A leucine on a loop near the C-terminus stood out at this site on the target, a DUF473 domain-containing protein, where it lay alongside a short helix and several strands.

Target sequence: MMRCIALTGMSNHVMGDLKNRLLRTIEIRSPHNFAGVLHIDVGDPVFLSSTSPNDITAGTTGLVARLQRRDISIHRVVQSSNLFYEEREAMMARLQLVAECSGRVQRIIQFELGSALVVDVEERPVYAAQ

The starting design was an 83-residue minibinder: SPREERERYARFLENFARKVEEAIEKRGKKNPEEKEILERFLEEVEETLRNIDEIPEEFFEEGFVESFRQGLWPPYRPTKILQ

The two are predicted to dock like this:
């Protein structure tokens, strides 16, 4: 049993790359996941799931990966239409991750609007037959 | 309702700002570059909170906060609004 920050809504592409044990750089742009990134360090375990953040429950499966590198940056996002023009700065994190095993959520420890999602995860044997 | 969604957005931003402040305190001494980046971001969040009541009501349709937290919409920022 290990306690992890959870990153949710991961694309199938990211999940597939991690399942194949590729070292993967991913970009975190969602405010929900960025809140989780603020509180992890290199070497920490991270739980990743393609499940939406509101659908995470006990029994949700995913991957346990180790954080190899973490970088935070700001970039400018411009939106415009016939009705309005908006410019804003948005946070982005780049994470390098290597999957270690599968995992299943045993319980949700923290689920607060605007904060990191924290879960207890049961480690599972390596991936099912491919 | 738009009023409830505006309140949820404010609550999200308040909690988020608090977590950013904690990260600055915990990491800023060891990583001054990250501290500077987070301080700039915190200022953006706090400015949005200060102007929360000036955001047009039509932005607070049902599901706005959920779309925002999932990264589907950039955060509203009142730097330039043409209509």
């Amino acid at each position: 049993m290990m306690r992890c920050i959870a990153l949710t809504g991961m694309s199938n592409h990211v999940m597939g790359d991690l399942k194949n044990r590729l070292l993967r750089t991913i970009e975190i742009r969602s405010p929900h996941n960025f809140a989780g990134v603020l509180h992890i360090d290199v070497g920490d375990p991270v739980f990743l799931s393609s499940t939406s953040p509101n659908d995470i429950t006990a029994g949700t499966t995913g991957l346990v990966a180790r954080l190899q590198r973490r970088d935070i940056s700001i970039h400018r996002v411009v939106q415009s239409s016939n009705l309005f023009y908006e410019e804003r700065e948005a946070m982005m994190a780049r994470l390098q991750l290597v999957a270690e095993c599968s995992g299943r959520v045993q319980r949700i420890i923290q689920f607060e609007l605007g904060s990191a999602l924290v879960v207890d995860v049961e480690e599972r044997p390596v991936y099912a037959a491919q | 309702s738009p009023r409830e969604e505006r309140e949820r957005y404010a609550r999200f931003l308040e909690n988020f700002a608090r977590k950013v402040e904690e990260a600055i305190e915990k990491r800023g001494k060891k990583n001054p570059e990250e501290k500077e980046i987070l301080e700039r971001f915190l200022e953006e969040v706090e400015e949005t909170l200060r102007n929360i009541d000036e955001i047009p009501e039509e932005f607070f349709e049902e599901g706005f906060v959920e779309s925002f937290r999932q990264g589907l919409w950039p955060p509203y920022r009142p730097t330039k609004i043409l209509q």

Every structure and binding outcome here is a computational prediction, and none was measured in an assay. Each candidate carried one or more swaps in the working design, meaning the best binder up to that point.

Glu34Lys, in the binder's second helix, was predicted to weaken binding sharply. The glutamate had formed a salt bridge with target Arg70 and rested against Ile72, whereas the lysine paired with target Asp71. The new pair apparently could not make up for placing a positive charge near an arginine, and the starting design stayed.

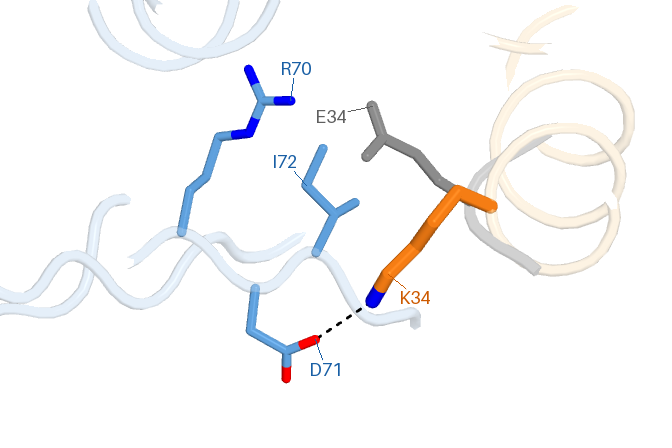
Glu34Lys is shown beside target Arg70, Asp71 and Ile72, with the old side chain gray, the new one orange and target residues blue. The close-ups each come from a single predicted structure, whose polar contacts are dashed; the text counts only contacts that most of the models share.

Phe12Asp, Glu66Gln and Pro75Ile together were predicted to be very harmful. Phe12 had covered target Pro31, Gly114 and the loop leucine, Leu113, while Glu66 had hydrogen-bonded to target Asn54 and Pro75 had only grazed the target. This candidate could not be placed reliably, so its new contacts were unknown. A carboxylate on that nonpolar patch was a plausible culprit.

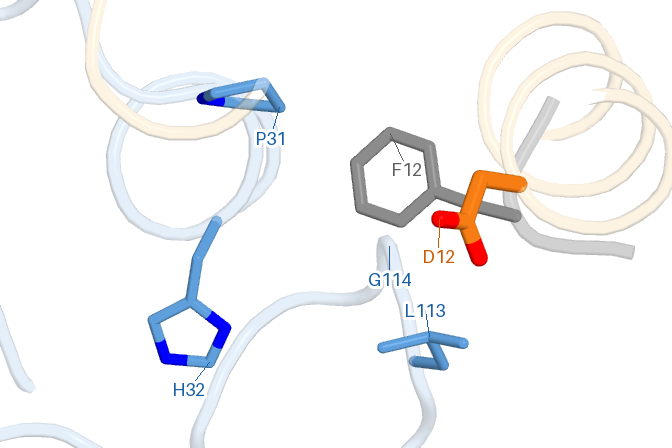
Phe12Asp is shown with target Pro31, His32, Leu113 and Gly114.

The combination of Lys19Asp, Ile37Arg and Arg69Glu was predicted to weaken binding. Arg69, in the third helix, had hydrogen-bonded to target His32 and Asn54 and lain against Pro53 and Leu113, but the shorter glutamate hardly reached the surface. Asp19 and Arg37 found hydrogen bonds to the target backbone, though Arg37 gave up much of the isoleucine's packing. None of these swaps was kept.

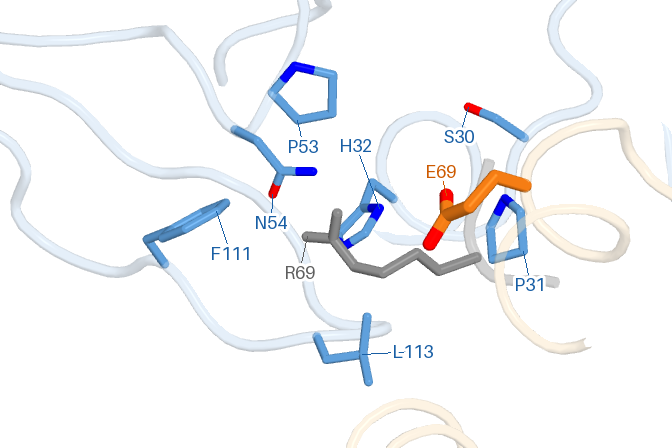
Arg69Glu is shown with target His32, Pro53, Asn54 and Leu113.

Phe41Gly, in the second helix, was predicted to strengthen binding and entered the working design. The ring had leaned on target Met91. Without it, binder Phe16 reached that methionine, and binder Lys19 and Glu44 gained contacts with target His39 and Glu89, respectively. Glycine usually destabilizes a helix, so the gain suggested that the bulky ring had hindered a closer fit.

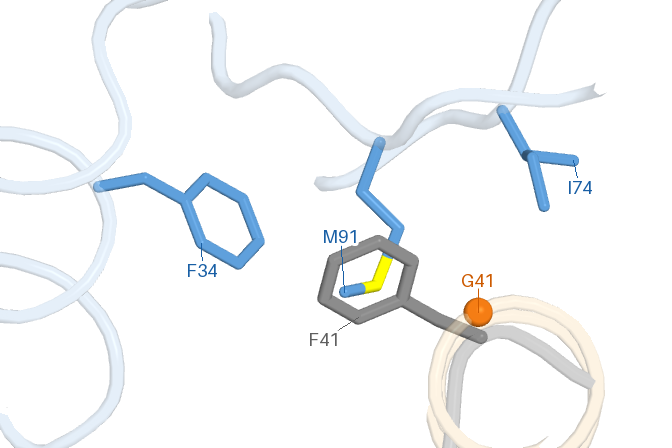
Phe41Gly is shown with target Phe34, Ile74 and Met91.

For Phe16Val, in the first helix, the prediction was much weaker binding. Phenylalanine had spanned target Phe34, Ala35 and Met91, while valine met only target Gly114. Binder Trp73 took up part of the vacated surface, but that apparently did not replace a large ring held at position 16.

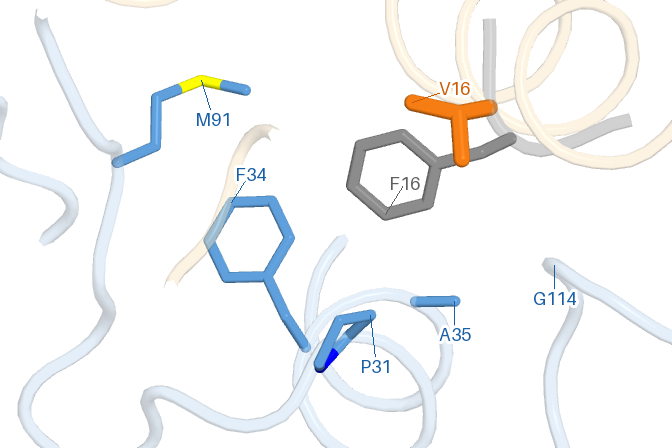
Phe16Val is shown with target Phe34, Ala35, Met91 and Gly114.

A candidate with Lys26Arg, Glu44Asp and Leu72Glu was predicted to strengthen binding, and all three swaps were carried forward. Glu44 had sat against the like-charged target Glu89. Asp44 hydrogen-bonded to that residue's backbone and formed a salt bridge with target Arg88. Arg26 and Glu72 only brushed the target, but binder Thr48 also bonded to Arg88, and binder Trp73 gained packing. The credit could not be assigned to any one swap.

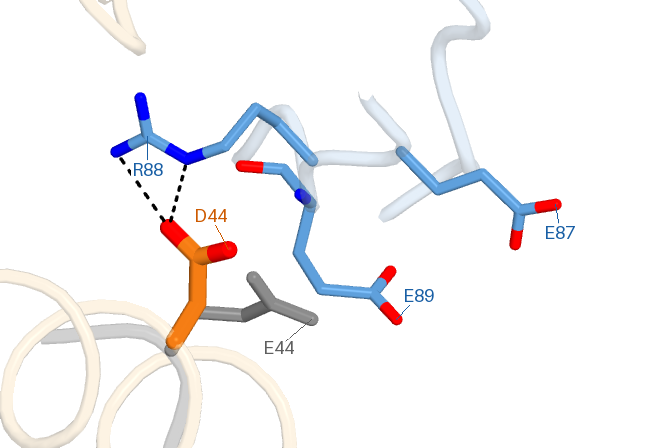
Glu44Asp is shown with target Glu87, Arg88 and Glu89.

Asn15Arg, Arg69Glu and Trp73Ile were predicted to weaken binding greatly and were dropped. Position 15 lost its hydrogen bonds to target Glu112 and the Leu113 backbone. Glu69 held on to target His32 but let go of Pro53, Asn54 and Leu113, and Ile73 left the nonpolar surface the tryptophan had covered.

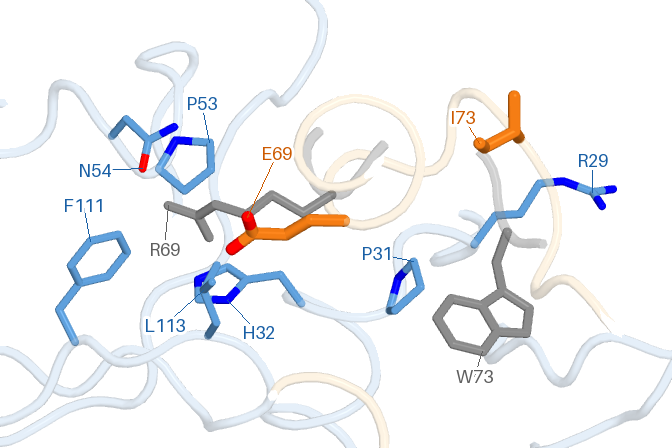
Arg69Glu and Trp73Ile are shown with target Pro31, His32, Pro53 and Asn54.

Taken together, Phe12Ser, Glu72Tyr and Pro74Gly were predicted to be harmful. Serine still touched target Leu113 but no longer Pro31 or Gly114, again suggesting that this patch suited a broad nonpolar side chain. Tyr72 skimmed target Arg88, and Gly74 traded packing on that arginine for a backbone hydrogen bond. The working design stood.

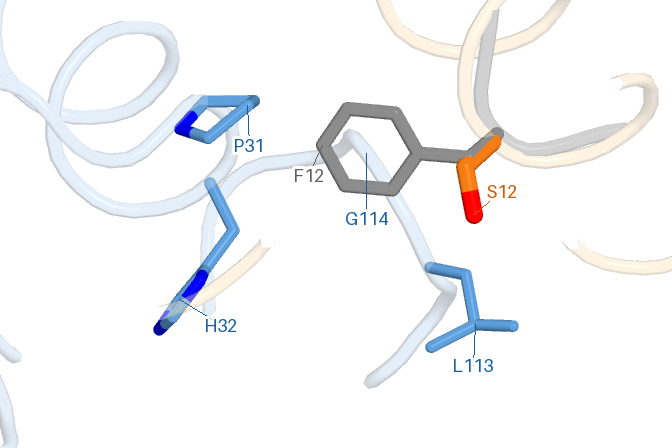
Phe12Ser is shown with target Pro31, His32, Leu113 and Gly114.

Asn15Tyr, Ile37Tyr and Trp73Gln were predicted to be harmless but no improvement, so they were not adopted. Tyr15 lost the asparagine's hydrogen bonds and lay against target Ala35, Glu112 and Leu113. Tyr37 covered the same stretch of strand as isoleucine, and Gln73 made no lasting contact. Binder Asn15 and Trp73 thus seemed replaceable, which cast more suspicion on Arg69Glu in the earlier combination.

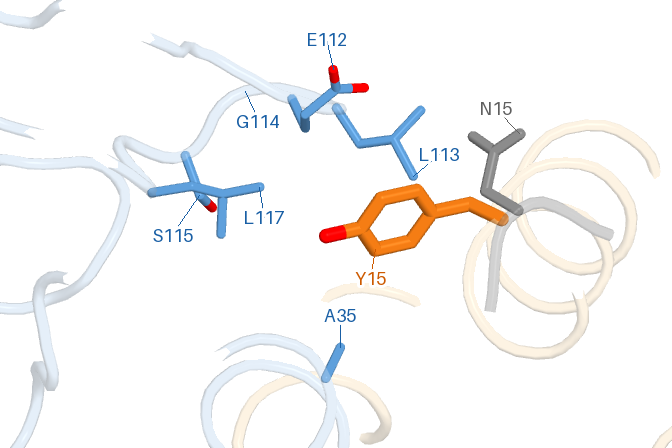
Asn15Tyr is shown with target Ala35, Glu112 and Leu113.

With Asn15Arg, Asp44Asn and Arg69Glu, binding was predicted to weaken severely. The neutral Asn44 lost the salt bridge to target Arg88, and binder Thr48 lost its bond there too. Arg15 packed without hydrogen bonding, and Glu69 retained only target Leu113. Any of these losses could have contributed, and the candidate was discarded.

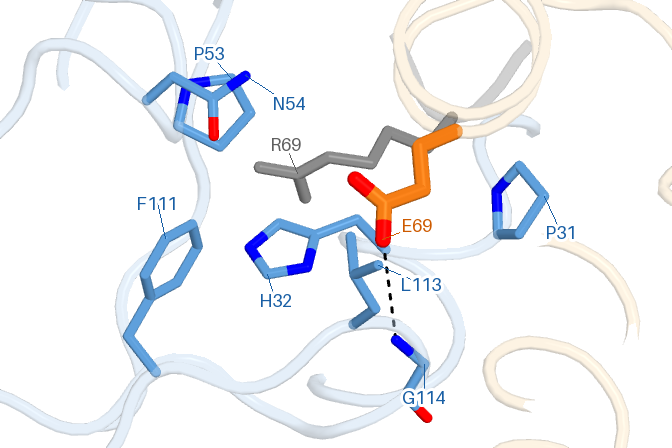
Arg69Glu is shown with target His32, Pro53, Asn54 and Leu113.

Ile81Phe, in the binder's tail, left predicted binding essentially unchanged and was not kept. Isoleucine had only skirted target Leu83 and Phe84, and phenylalanine found no stable partner, so little seemed to be at stake there.

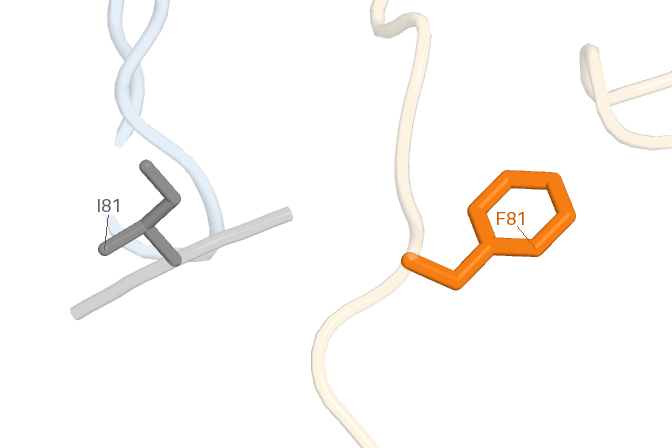
Ile81Phe is shown with the old binder laid onto the new pose and no target residue near enough to draw.

The swaps Asn15Leu, Arg40Leu and Trp73Ser were predicted to be harmful and were set aside. Leu40 stayed against target Ile74 but could not replace the arginine's salt bridge to target Glu89. Leu15 kept only a nonpolar contact with target Leu113, and Ser73 disengaged. The lost charge pair was one possible cause, though it was never tested alone.

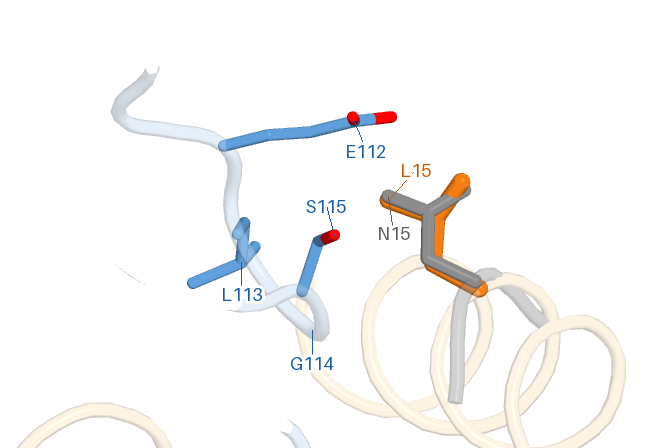
Asn15Leu is shown with target Glu112, Leu113, Gly114 and Ser115.

Ala23Leu, Arg69Ile and Pro74Tyr were predicted to do substantial harm and went no further. Leu23 met target Leu38 just as alanine had, while Tyr74 lost the proline's contact with target Arg88. Ile69 remained on target His32 but missed Pro53, Asn54 and Leu113. Since isoleucine is uncharged, this hinted that arginine's reach and hydrogen bonding mattered, beyond simply avoiding an acid.

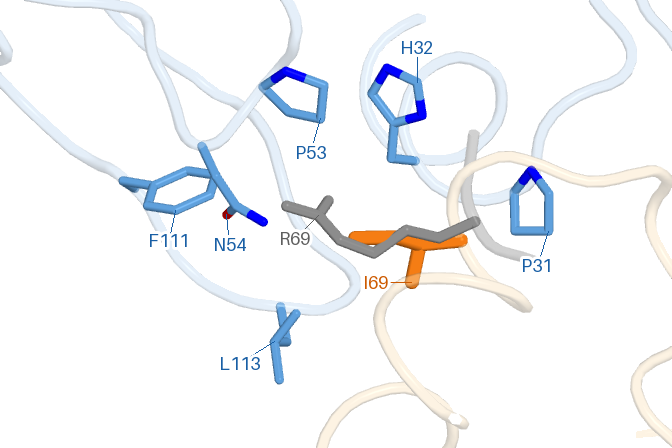
Arg69Ile is shown with target His32, Pro53, Asn54 and Leu113.

A candidate combining Arg27Asn, Ile37Val and Glu66Leu was predicted to bind far more weakly and was rejected. Asn27 lost the arginine's salt bridge to target Asp41 and its hydrogen bonds to the nearby backbone. Leu66 touched target Asn54 but no longer bonded to it, and binder Asp44 lost its salt bridge. Val37 preserved the isoleucine's contacts, making the polar losses the likelier explanation.

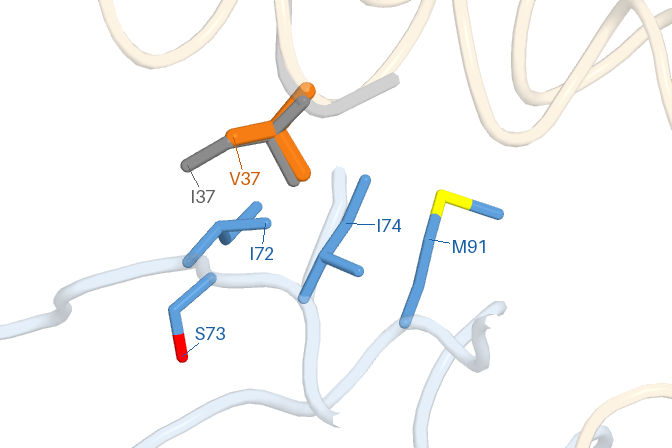
Ile37Val is shown with target Ile72, Ser73, Ile74 and Met91.

Arg11Lys, Glu22Pro and Arg77Val were predicted to weaken binding, leaving the working design as it was. Positions 11 and 22 had little contact before or after, but proline could have distorted the first helix, where binder Arg27 lost its pairing with target Asp41. Val77 also gave up a salt bridge to target Glu86.

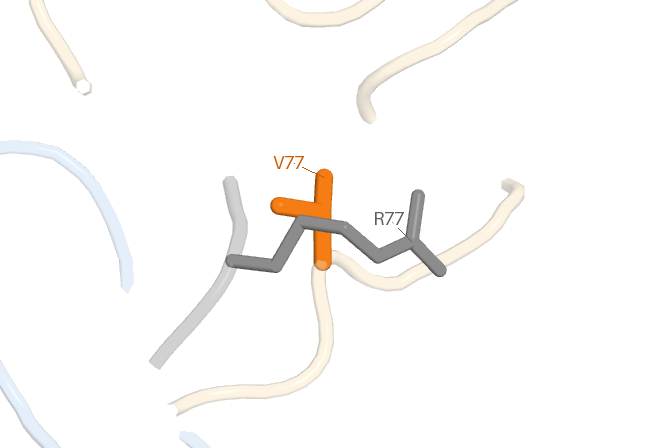
Arg77Val is shown with the old binder laid onto the new pose and no target residue within drawing range.

Asp44Glu, which restored the original residue, was predicted to be harmless, and aspartate stayed. In this setting glutamate also paired with target Arg88 and bonded to the Glu89 backbone, despite nearing that residue's negative charge. Either acid seemed to serve, so shortening this side chain probably did not explain the earlier gain by itself.

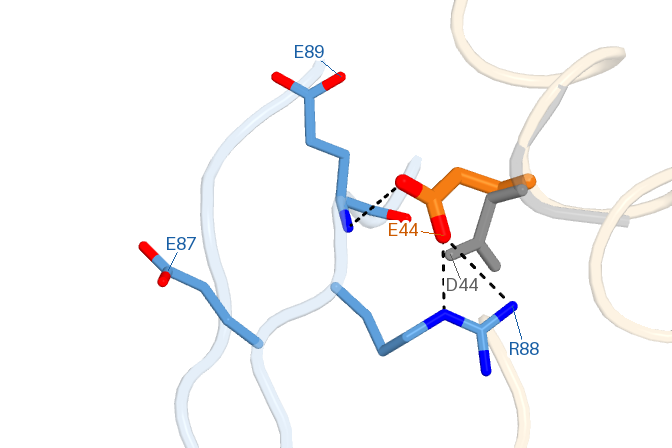
Asp44Glu is shown with target Glu87, Arg88 and Glu89.

On its own, Arg77Gln made no real difference to predicted binding and was not adopted. This loop position lost its salt bridge to target Glu86, but it also stopped holding a positive charge near target Arg88. The effects may have cancelled, or the bridge may have been worth little.

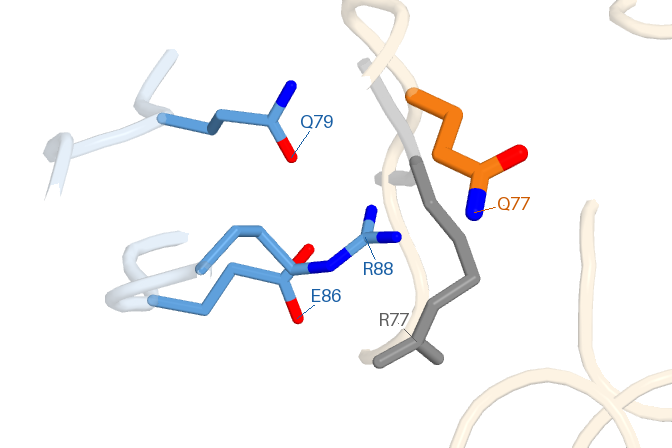
Arg77Gln is shown with target Gln79, Glu86 and Arg88.

Arg8Gln, Lys19Glu and Val65Phe were predicted to be helpful and joined the working design. Lys19 had made a backbone hydrogen bond to target His39 and rested on Ser115, whereas Glu19 both packed against and hydrogen-bonded to each. Gln8 withdrew from target Leu113, while Phe65 reached it from the third helix, where valine had made no steady contact. Either the polar or the aromatic addition could have accounted for the gain.

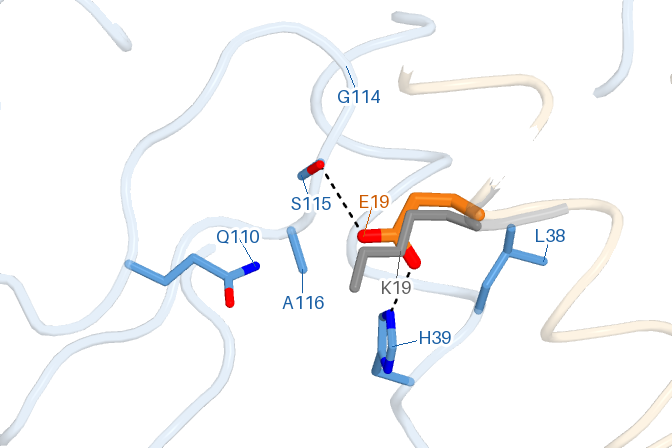
Lys19Glu is shown with target Leu38, His39 and Ser115.

That candidate was the best overall, with a confidently modelled interface and far stronger predicted binding than the start. It carried Arg8Gln, Lys19Glu, Lys26Arg, Phe41Gly, Glu44Asp, Val65Phe and Leu72Glu.

Final sequence: SPREEREQYARFLENFAREVEEAIERRGKKNPEEKEILERGLEDVEETLRNIDEIPEEFFEEGFFESFRQGEWPPYRPTKILQ

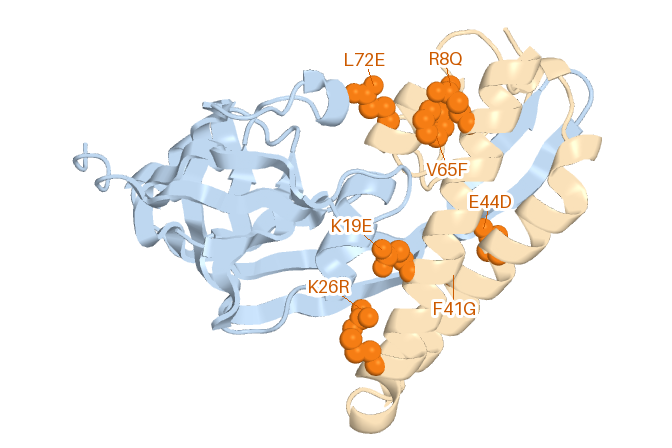
The whole final complex is shown with the target pale blue, the binder pale orange and side chains that differ from the start as orange spheres.

The predictions favored a binder with an aromatic center: Phe16 on target Phe34, Ala35 and Met91, and Phe12, perhaps aided by Phe65, around target Leu113. Next to that center, glycine did better than a ring at binder position 41. Position 37 appeared to need only a side chain able to pack along target Ile72 to Ile74.

Around the rim, the predictions favored complementary polar groups. These were an acid at binder position 34 for target Arg70, either acid at 44 for target Arg88, and arginines at 27 and 40 for target Asp41 and Glu89. Binder Arg69 and Glu66 suited the region around target Asn54, and binder Glu19 suited target His39 and Ser115. Single swaps supported the preferences at 16, 34 and 41, while the rest leaned on combinations. Binder positions 15, 73, 77 and 81 tolerated at least some change. The things to avoid, on these predictions, were shrinking the central rings, restoring bulk at 41, reversing the charge at 34 and replacing Arg69.